Biochemist: The target is the circadian clock protein KaiB from a Deltaproteobacteria bacterium: MEGHANGKEGHLLRMRLFVAGNQPNSRLARETLERIWQEHLRDRCVLEVVDVLEDFRPALEEKVFVAPTLVIYEASSQIRLVGSLSEPSRLLNLLGIQGEAKRA

The starting minibinder is: SEEEEIRKRKELFYQRLSSEKGVEEFAEVLDELTIFDEKEKKWLLDDLRDYKEKLKKKKKNPKKRRLYKKVEKLIKKVEELN

The two are predicted to dock like this:
């Protein structure tokens, strides 16, 4: 099966952002991640936002104990960033994105 | 409401750490590539230490005594993350 299956799943990085409603830290994480996604990840990432106050089952299944938490799914492992993403360079570095900060 | 959301988040946190299995699963997650925002690490440690003290007051219960020891180990593991 060529073409369609590889185009959507084989090239896209999968991420889930677990949040707790509109708490300030959850809101900051969502805002920061959305900005990074638009600037660097739009065609390379599938992002799902999960609100644990609406449905806690995904957080139980993924063993997420703190919100906000960003889970990045690698082929054989997961990377977890816990907190509001107040240091976005840590996420960019993990993804190998140096971007415009590197050019300066 | 924001206060109500904060309370619900804390209730979920303590519920999951109310069993030895839940604490063990948290510790296992920390062995996987887990990176903390510096402020969030501090807040987590404060919450865990507070929870540990609440468990300390209930050490007559053998389940709570075992849970206390596991939470103590979890705190040390979180402290070692940099």
């Amino acid at each position: 099966m060529e073409g369609h299956a590889n185009g959507k799943e084989g090239h896209l990085l999968r991420m889930r952002l677990f949040v707790a409603g509109n708490q300030p830290n959850s809101r900051l994480a969502r805002e920061t991640l959305e900005r990074i996604w638009q600037e660097h990840l739009r065609d390379r990432c599938v992002l799902e936002v999960v609100d644990v106050l609406e449905d806690f089952r995904p957080a139980l299944e993924e063993k997420v104990f703190v919100a906000p938490t960003l889970v990045i799914y690698e082929a054989s492992s997961q990377i977890r960033l816990v907190g509001s993403l107040s240091e976005p360079s840590r996420l960019l570095n993990l993804l190998g994105i140096q971007g415009e900060a590197k050019r300066a | 409401s924001e206060e109500e959301e904060i309370r619900k988040r804390k209730e979920l946190f303590y519920q999951r750490l109310s069993s030895e299995k839940g604490v063990e699963e948290f510790a296992e997650v920390l062995d996987e590539l887990t990176i903390f925002d510096e402020k969030e690490k501090k807040w987590l440690l404060d919450d865990l230490r507070d929870y540990k003290e609440k468990l300390k007051k209930k050490k007559k219960n053998p389940k709570k005594r075992r849970l206390y020891k596991k939470v103590e180990k979890l705190i040390k593991k979180v402290e070692e993350l940099n």

Structural biologist: Every structure and outcome here comes from a prediction model, with no binding measurements behind it.

Biochemist: Binder V29, in helix 2, rests against target K63 and R80. What does V29E do?

Structural biologist: That design is expected to be a much weaker binder, and has no reliable pose. Despite the positive charges nearby, this spot may need nonpolar contact with those side chains' hydrocarbon stems.

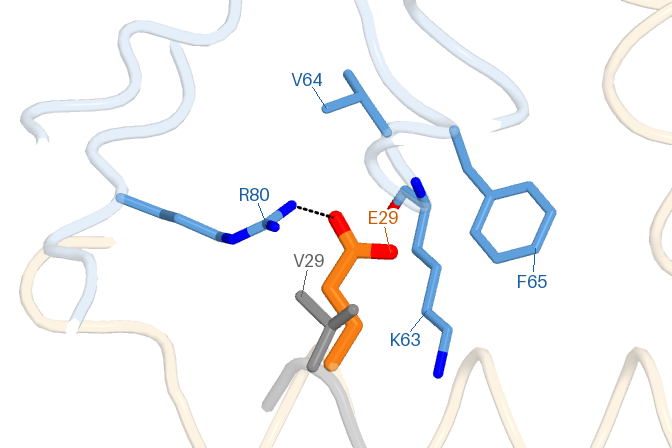
V29E near target K63 and R80, with the old side chain gray, the new one orange and target residues blue. These views use one predicted model apiece and draw its polar contacts as dashes; the description keeps to bonds found in a majority of the models.

Biochemist: Binder F26 touches target F65 and V66, and binder L44 also meets V66. What about F26G/L44Y?

Structural biologist: A weaker binder is expected, with uncertain placement. Glycine may leave a hydrophobic gap, or tyrosine may crowd the site; their effects can't be separated.

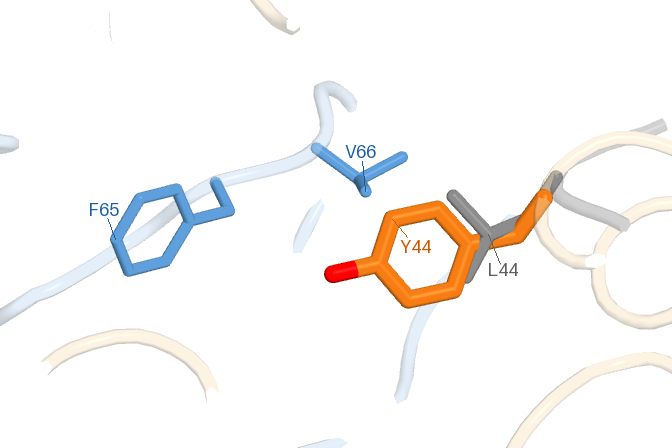
L44Y beside target F65 and V66.

Biochemist: Binder loop residue D37 pairs its backbone with target V82, touches G83 and hydrogen-bonds to S84 and S86. And D37Q?

Structural biologist: It is expected to be a far weaker binder. No convincing complex emerges; perhaps the longer, neutral glutamine fits this polar target loop poorly.

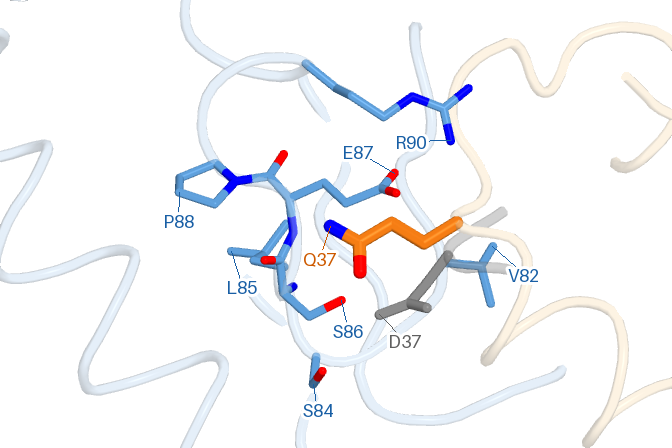
D37Q overlaid on the earlier pose, near target V82, S84 and S86.

Biochemist: In binder helix 1, R16 hydrogen-bonds to the target backbone at A59 and V64 and touches L60 and F65. How does R16M fare?

Structural biologist: It is expected to be a stronger binder and becomes the reference, the design to build on. Methionine loses the hydrogen bonds but still meets target L60 and F65, a greasy patch that probably prefers an uncharged partner.

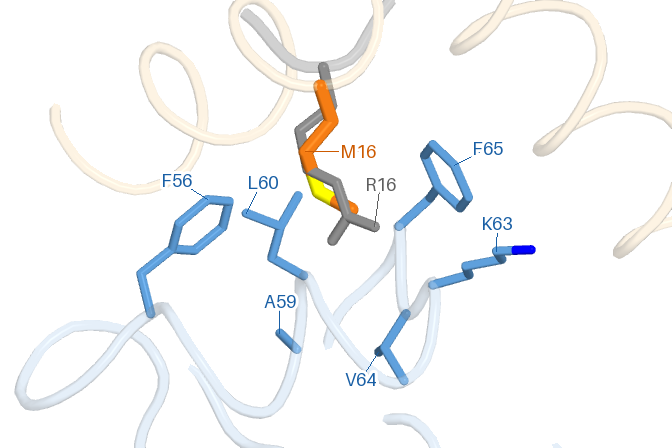
R16M beside target A59, L60, V64 and F65.

Biochemist: Binder E40, in helix 3, hydrogen-bonds to target N25 and contacts G83. What happens with E40F?

Structural biologist: Expect a much weaker binder, without a dependable pose. The ring cannot make that hydrogen bond and may be too bulky.

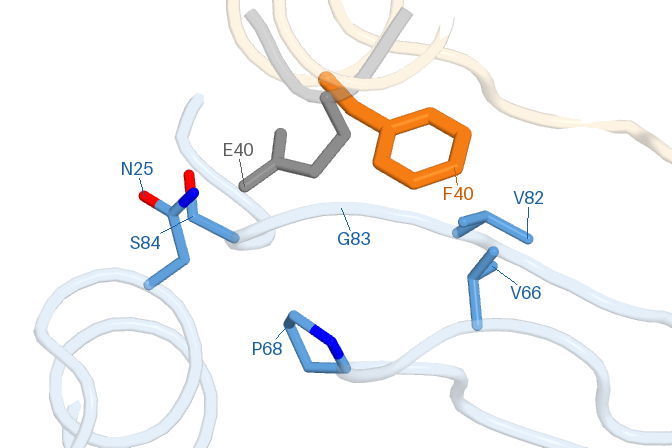
E40F near target N25 and G83.

Biochemist: In this reference, binder D37 pairs with target V82's backbone and touches G83. What does D37Q do here?

Structural biologist: Again it is expected to be a far weaker binder, with no trustworthy placement. This reference lacks steady bonds from D37 to the target serines, so losing those is unlikely to be the whole explanation.

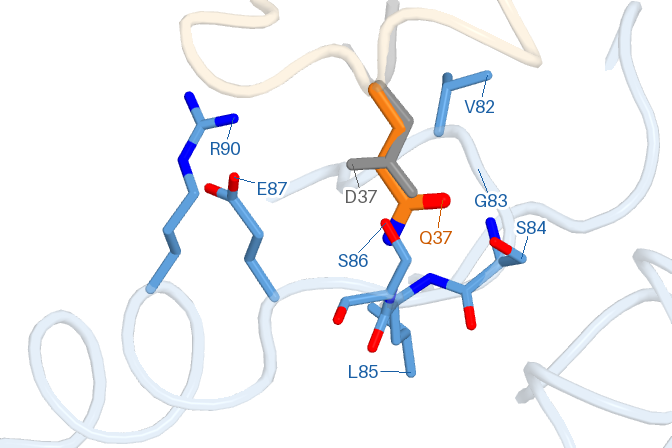
D37Q superimposed on the earlier pose, near target V82, G83 and R90.

Biochemist: And D37M, at that same contact with target V82 and G83?

Structural biologist: This too is expected to be a much weaker binder, its pose unresolved. Both replacements are longer and neutral, suggesting that aspartate's compactness or charge matters.

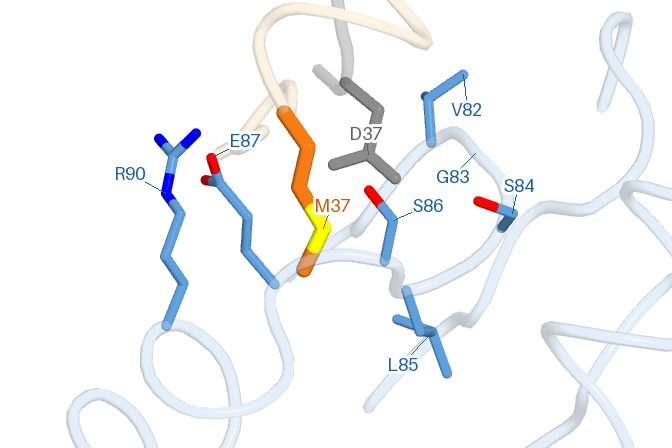
D37M near target V82, G83 and R90.

Biochemist: Binder M16 lies against target L60 and F65. What about M16F?

Structural biologist: A far weaker binder is predicted, with no clear docking position. Hydrophobicity alone seems insufficient; a rigid ring may not fit where flexible methionine does.

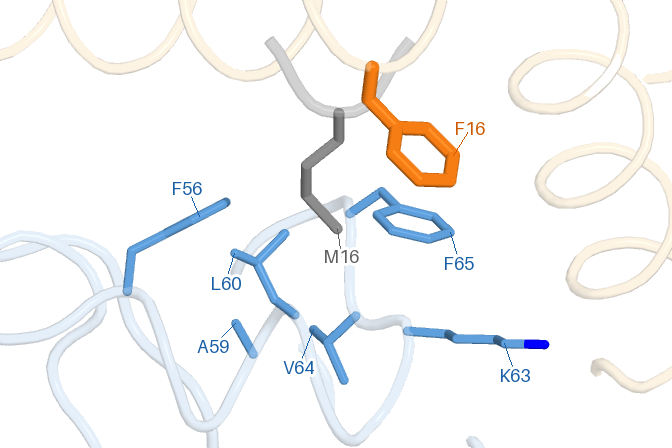
M16F beside target L60 and F65.

Biochemist: Binder M16 and F26 both touch target F65, and M16 also meets L60. How does M16L/F26Y compare?

Structural biologist: It is expected to be a much weaker binder and can't be placed reliably. Leucine's branching, tyrosine's hydroxyl or both could disturb packing around target F65.

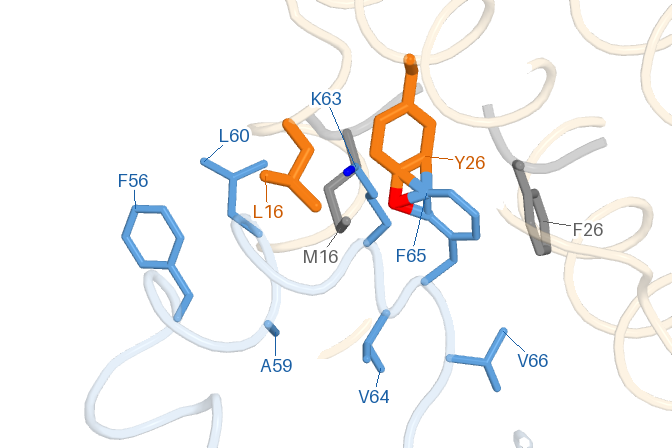
M16L/F26Y around target L60, F65 and V66.

Biochemist: In binder helix 1, R9 touches target A20, while M16 meets L60 and F65. What of R9L/M16F?

Structural biologist: The pair is expected to give a weaker binder. Leucine still reaches target A20, while phenylalanine keeps F65 but loses L60. Binder L17 also loses target F65, consistent with the ring fitting poorly.

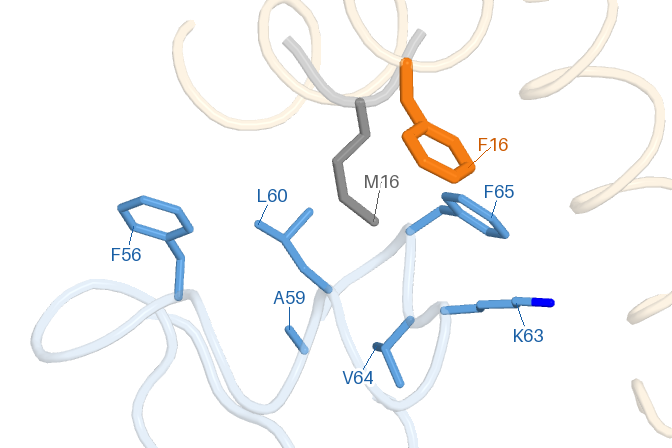
M16F near target F56, L60 and F65.

Biochemist: Binder R9 touches target A20, whereas K39, in binder helix 3, has no lasting target contact. What does R9K/K39N do?

Structural biologist: This design is expected to be a stronger binder and becomes the reference. K9 keeps target A20 and adds hydrogen bonds to Q23 and the A67 backbone, while binder L33 pairs with target R80's backbone. Binder N39 stays unengaged, so lysine is the likelier contributor, though neither mutation is isolated.

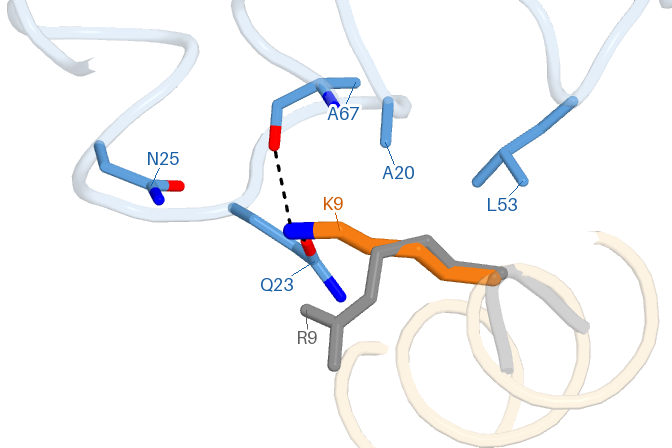
R9K beside target A20, Q23 and A67.

Biochemist: Binder E32, at the end of helix 2, forms a salt bridge with target R80. And E32P?

Structural biologist: A much weaker binder is expected. The bridge disappears, and binder L33 loses target I79. Besides removing the charge, proline may distort the entry into the loop.

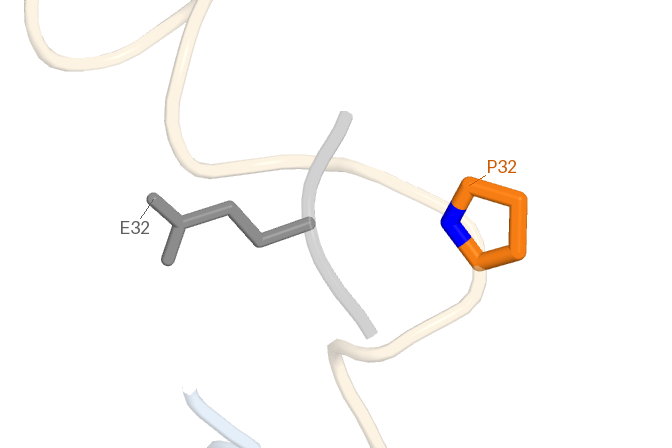
E32P, with the old binder overlaid on the new pose and no target residue close enough to draw.

Biochemist: Binder G22, in helix 2, only grazes target F65. How about G22A?

Structural biologist: It is expected to be a stronger binder, so it carries forward. Alanine hardly touches F65 either, but binder M16 gains target A59. The benefit may be indirect, since alanine favors a helix more than glycine does.

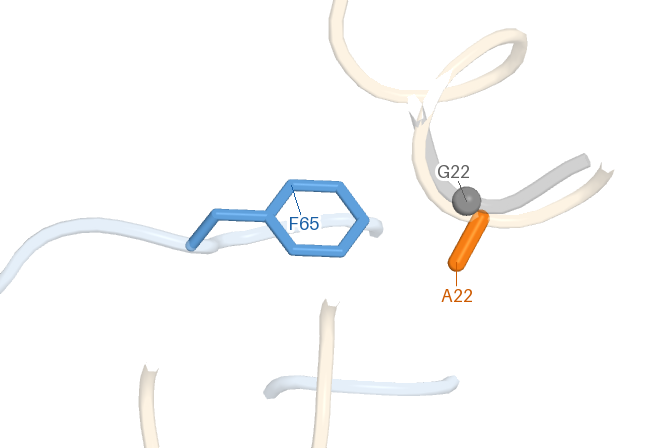
G22A near target F65.

Biochemist: What happens with E32D, at the binder's salt bridge to target R80?

Structural biologist: The prediction is a far weaker binder, with no settled pose. Aspartate keeps the charge but is one carbon shorter, so reach probably matters too.

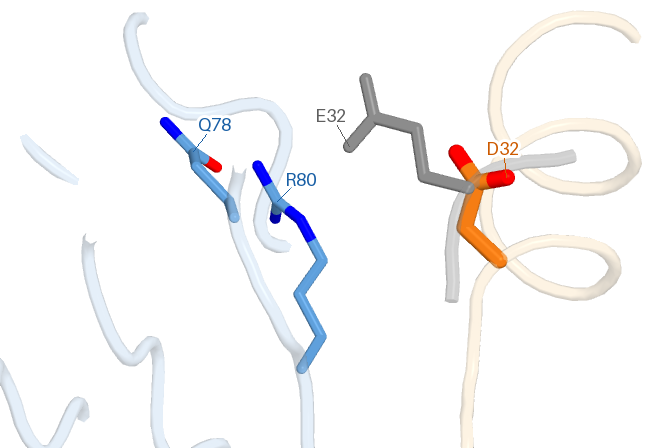
E32D near target Q78 and R80.

Biochemist: Binder loop residue L33 touches target I79 and pairs with R80's backbone. What does L33I do?

Structural biologist: It is expected to be a stronger binder and takes over as the reference. Isoleucine meets target V82 instead, while binder T34 pairs with R80's backbone and touches target L94. Binder F26 also regains target V66. The beta-branched side chain may favor an extended loop, outweighing hydrogen bonds lost from binder F36 and D37.

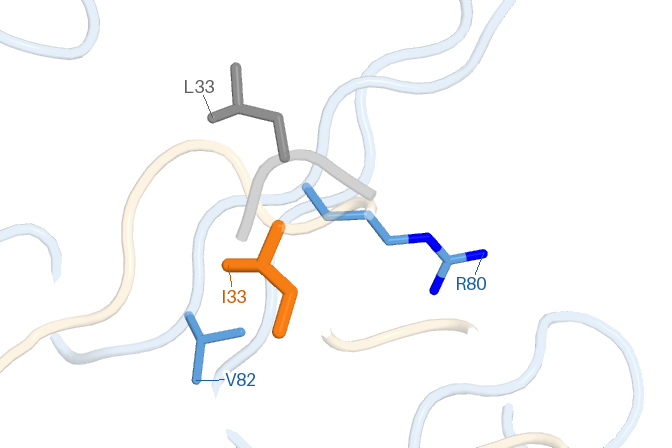
L33I near target R80 and V82, with the old binder overlaid on the new pose.

Biochemist: Binder Q15, in helix 1, just brushes target F56. And Q15R?

Structural biologist: It is expected to bind about equally well, so the reference stays. Arginine rests more fully against F56, but that contact apparently adds little.

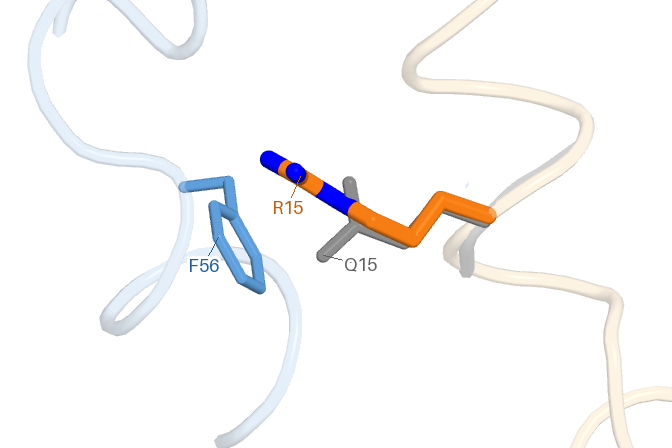
Q15R beside target F56.

Biochemist: Binder F13, in helix 1, skims target F65; binder E40 hydrogen-bonds to target N25 and touches V66 and G83. What about F13I/E40D?

Structural biologist: That is expected to be a weaker binder. Isoleucine's contact stays marginal. Aspartate keeps target N25 and G83 and adds hydrogen bonds to S84, but loses V66; binder M16 also loses target A59. Lost packing may outweigh the new bonds, though either mutation could be responsible.

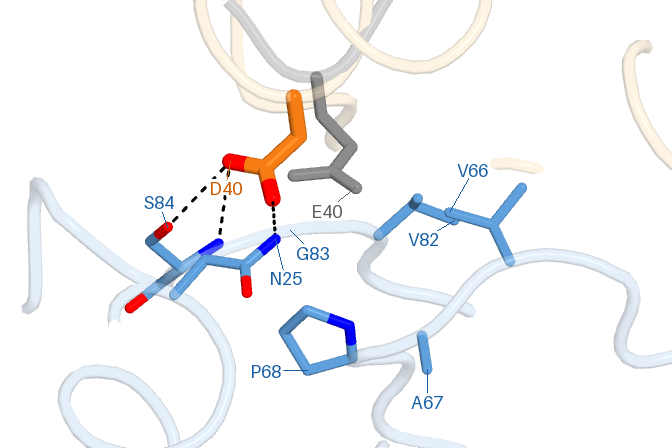
E40D near target N25, V66, G83 and S84.

Biochemist: Which design comes out best overall?

Structural biologist: The one carrying R9K/R16M/G22A/L33I/K39N. It has a confidently modelled interface and is expected to be a much stronger binder than the start: SEEEEIRKKKELFYQMLSSEKAVEEFAEVLDEITIFDENEKKWLLDDLRDYKEKLKKKKKNPKKRRLYKKVEKLIKKVEELN

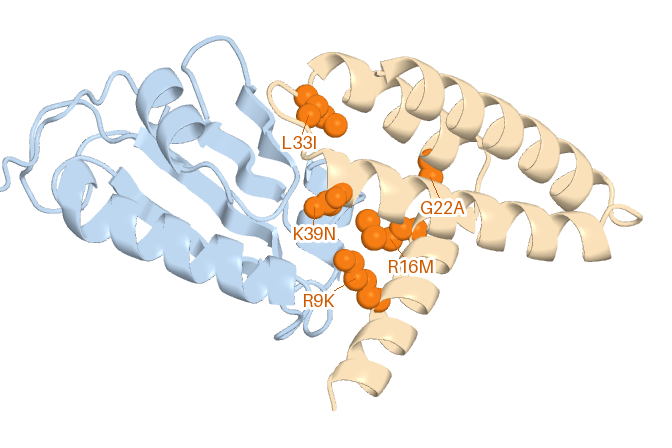
The whole final complex, with the target pale blue, the binder pale orange and the mutated side chains as orange spheres.

Biochemist: So what does this target want from a binder?

Structural biologist: The predictions favor nonpolar cover for target L60, F65 and V66, supplied by flexible methionine at binder position 16 alongside L17, F26 and L44. They also favor backbone pairing between the binder loop and target R80 and V82, with isoleucine at binder position 33. Around these, the preferred binder has helix-friendly A22, nonpolar V29, a short acid at 37, and glutamates at 32 and 40 reaching target R80 and N25. Binder K9 appears useful, though it is only seen together with N39.

On the binder, the predictions argue against a negative charge at 29, phenylalanine at 16 or 40, proline or a shorter acid at 32, and longer neutral side chains at 37.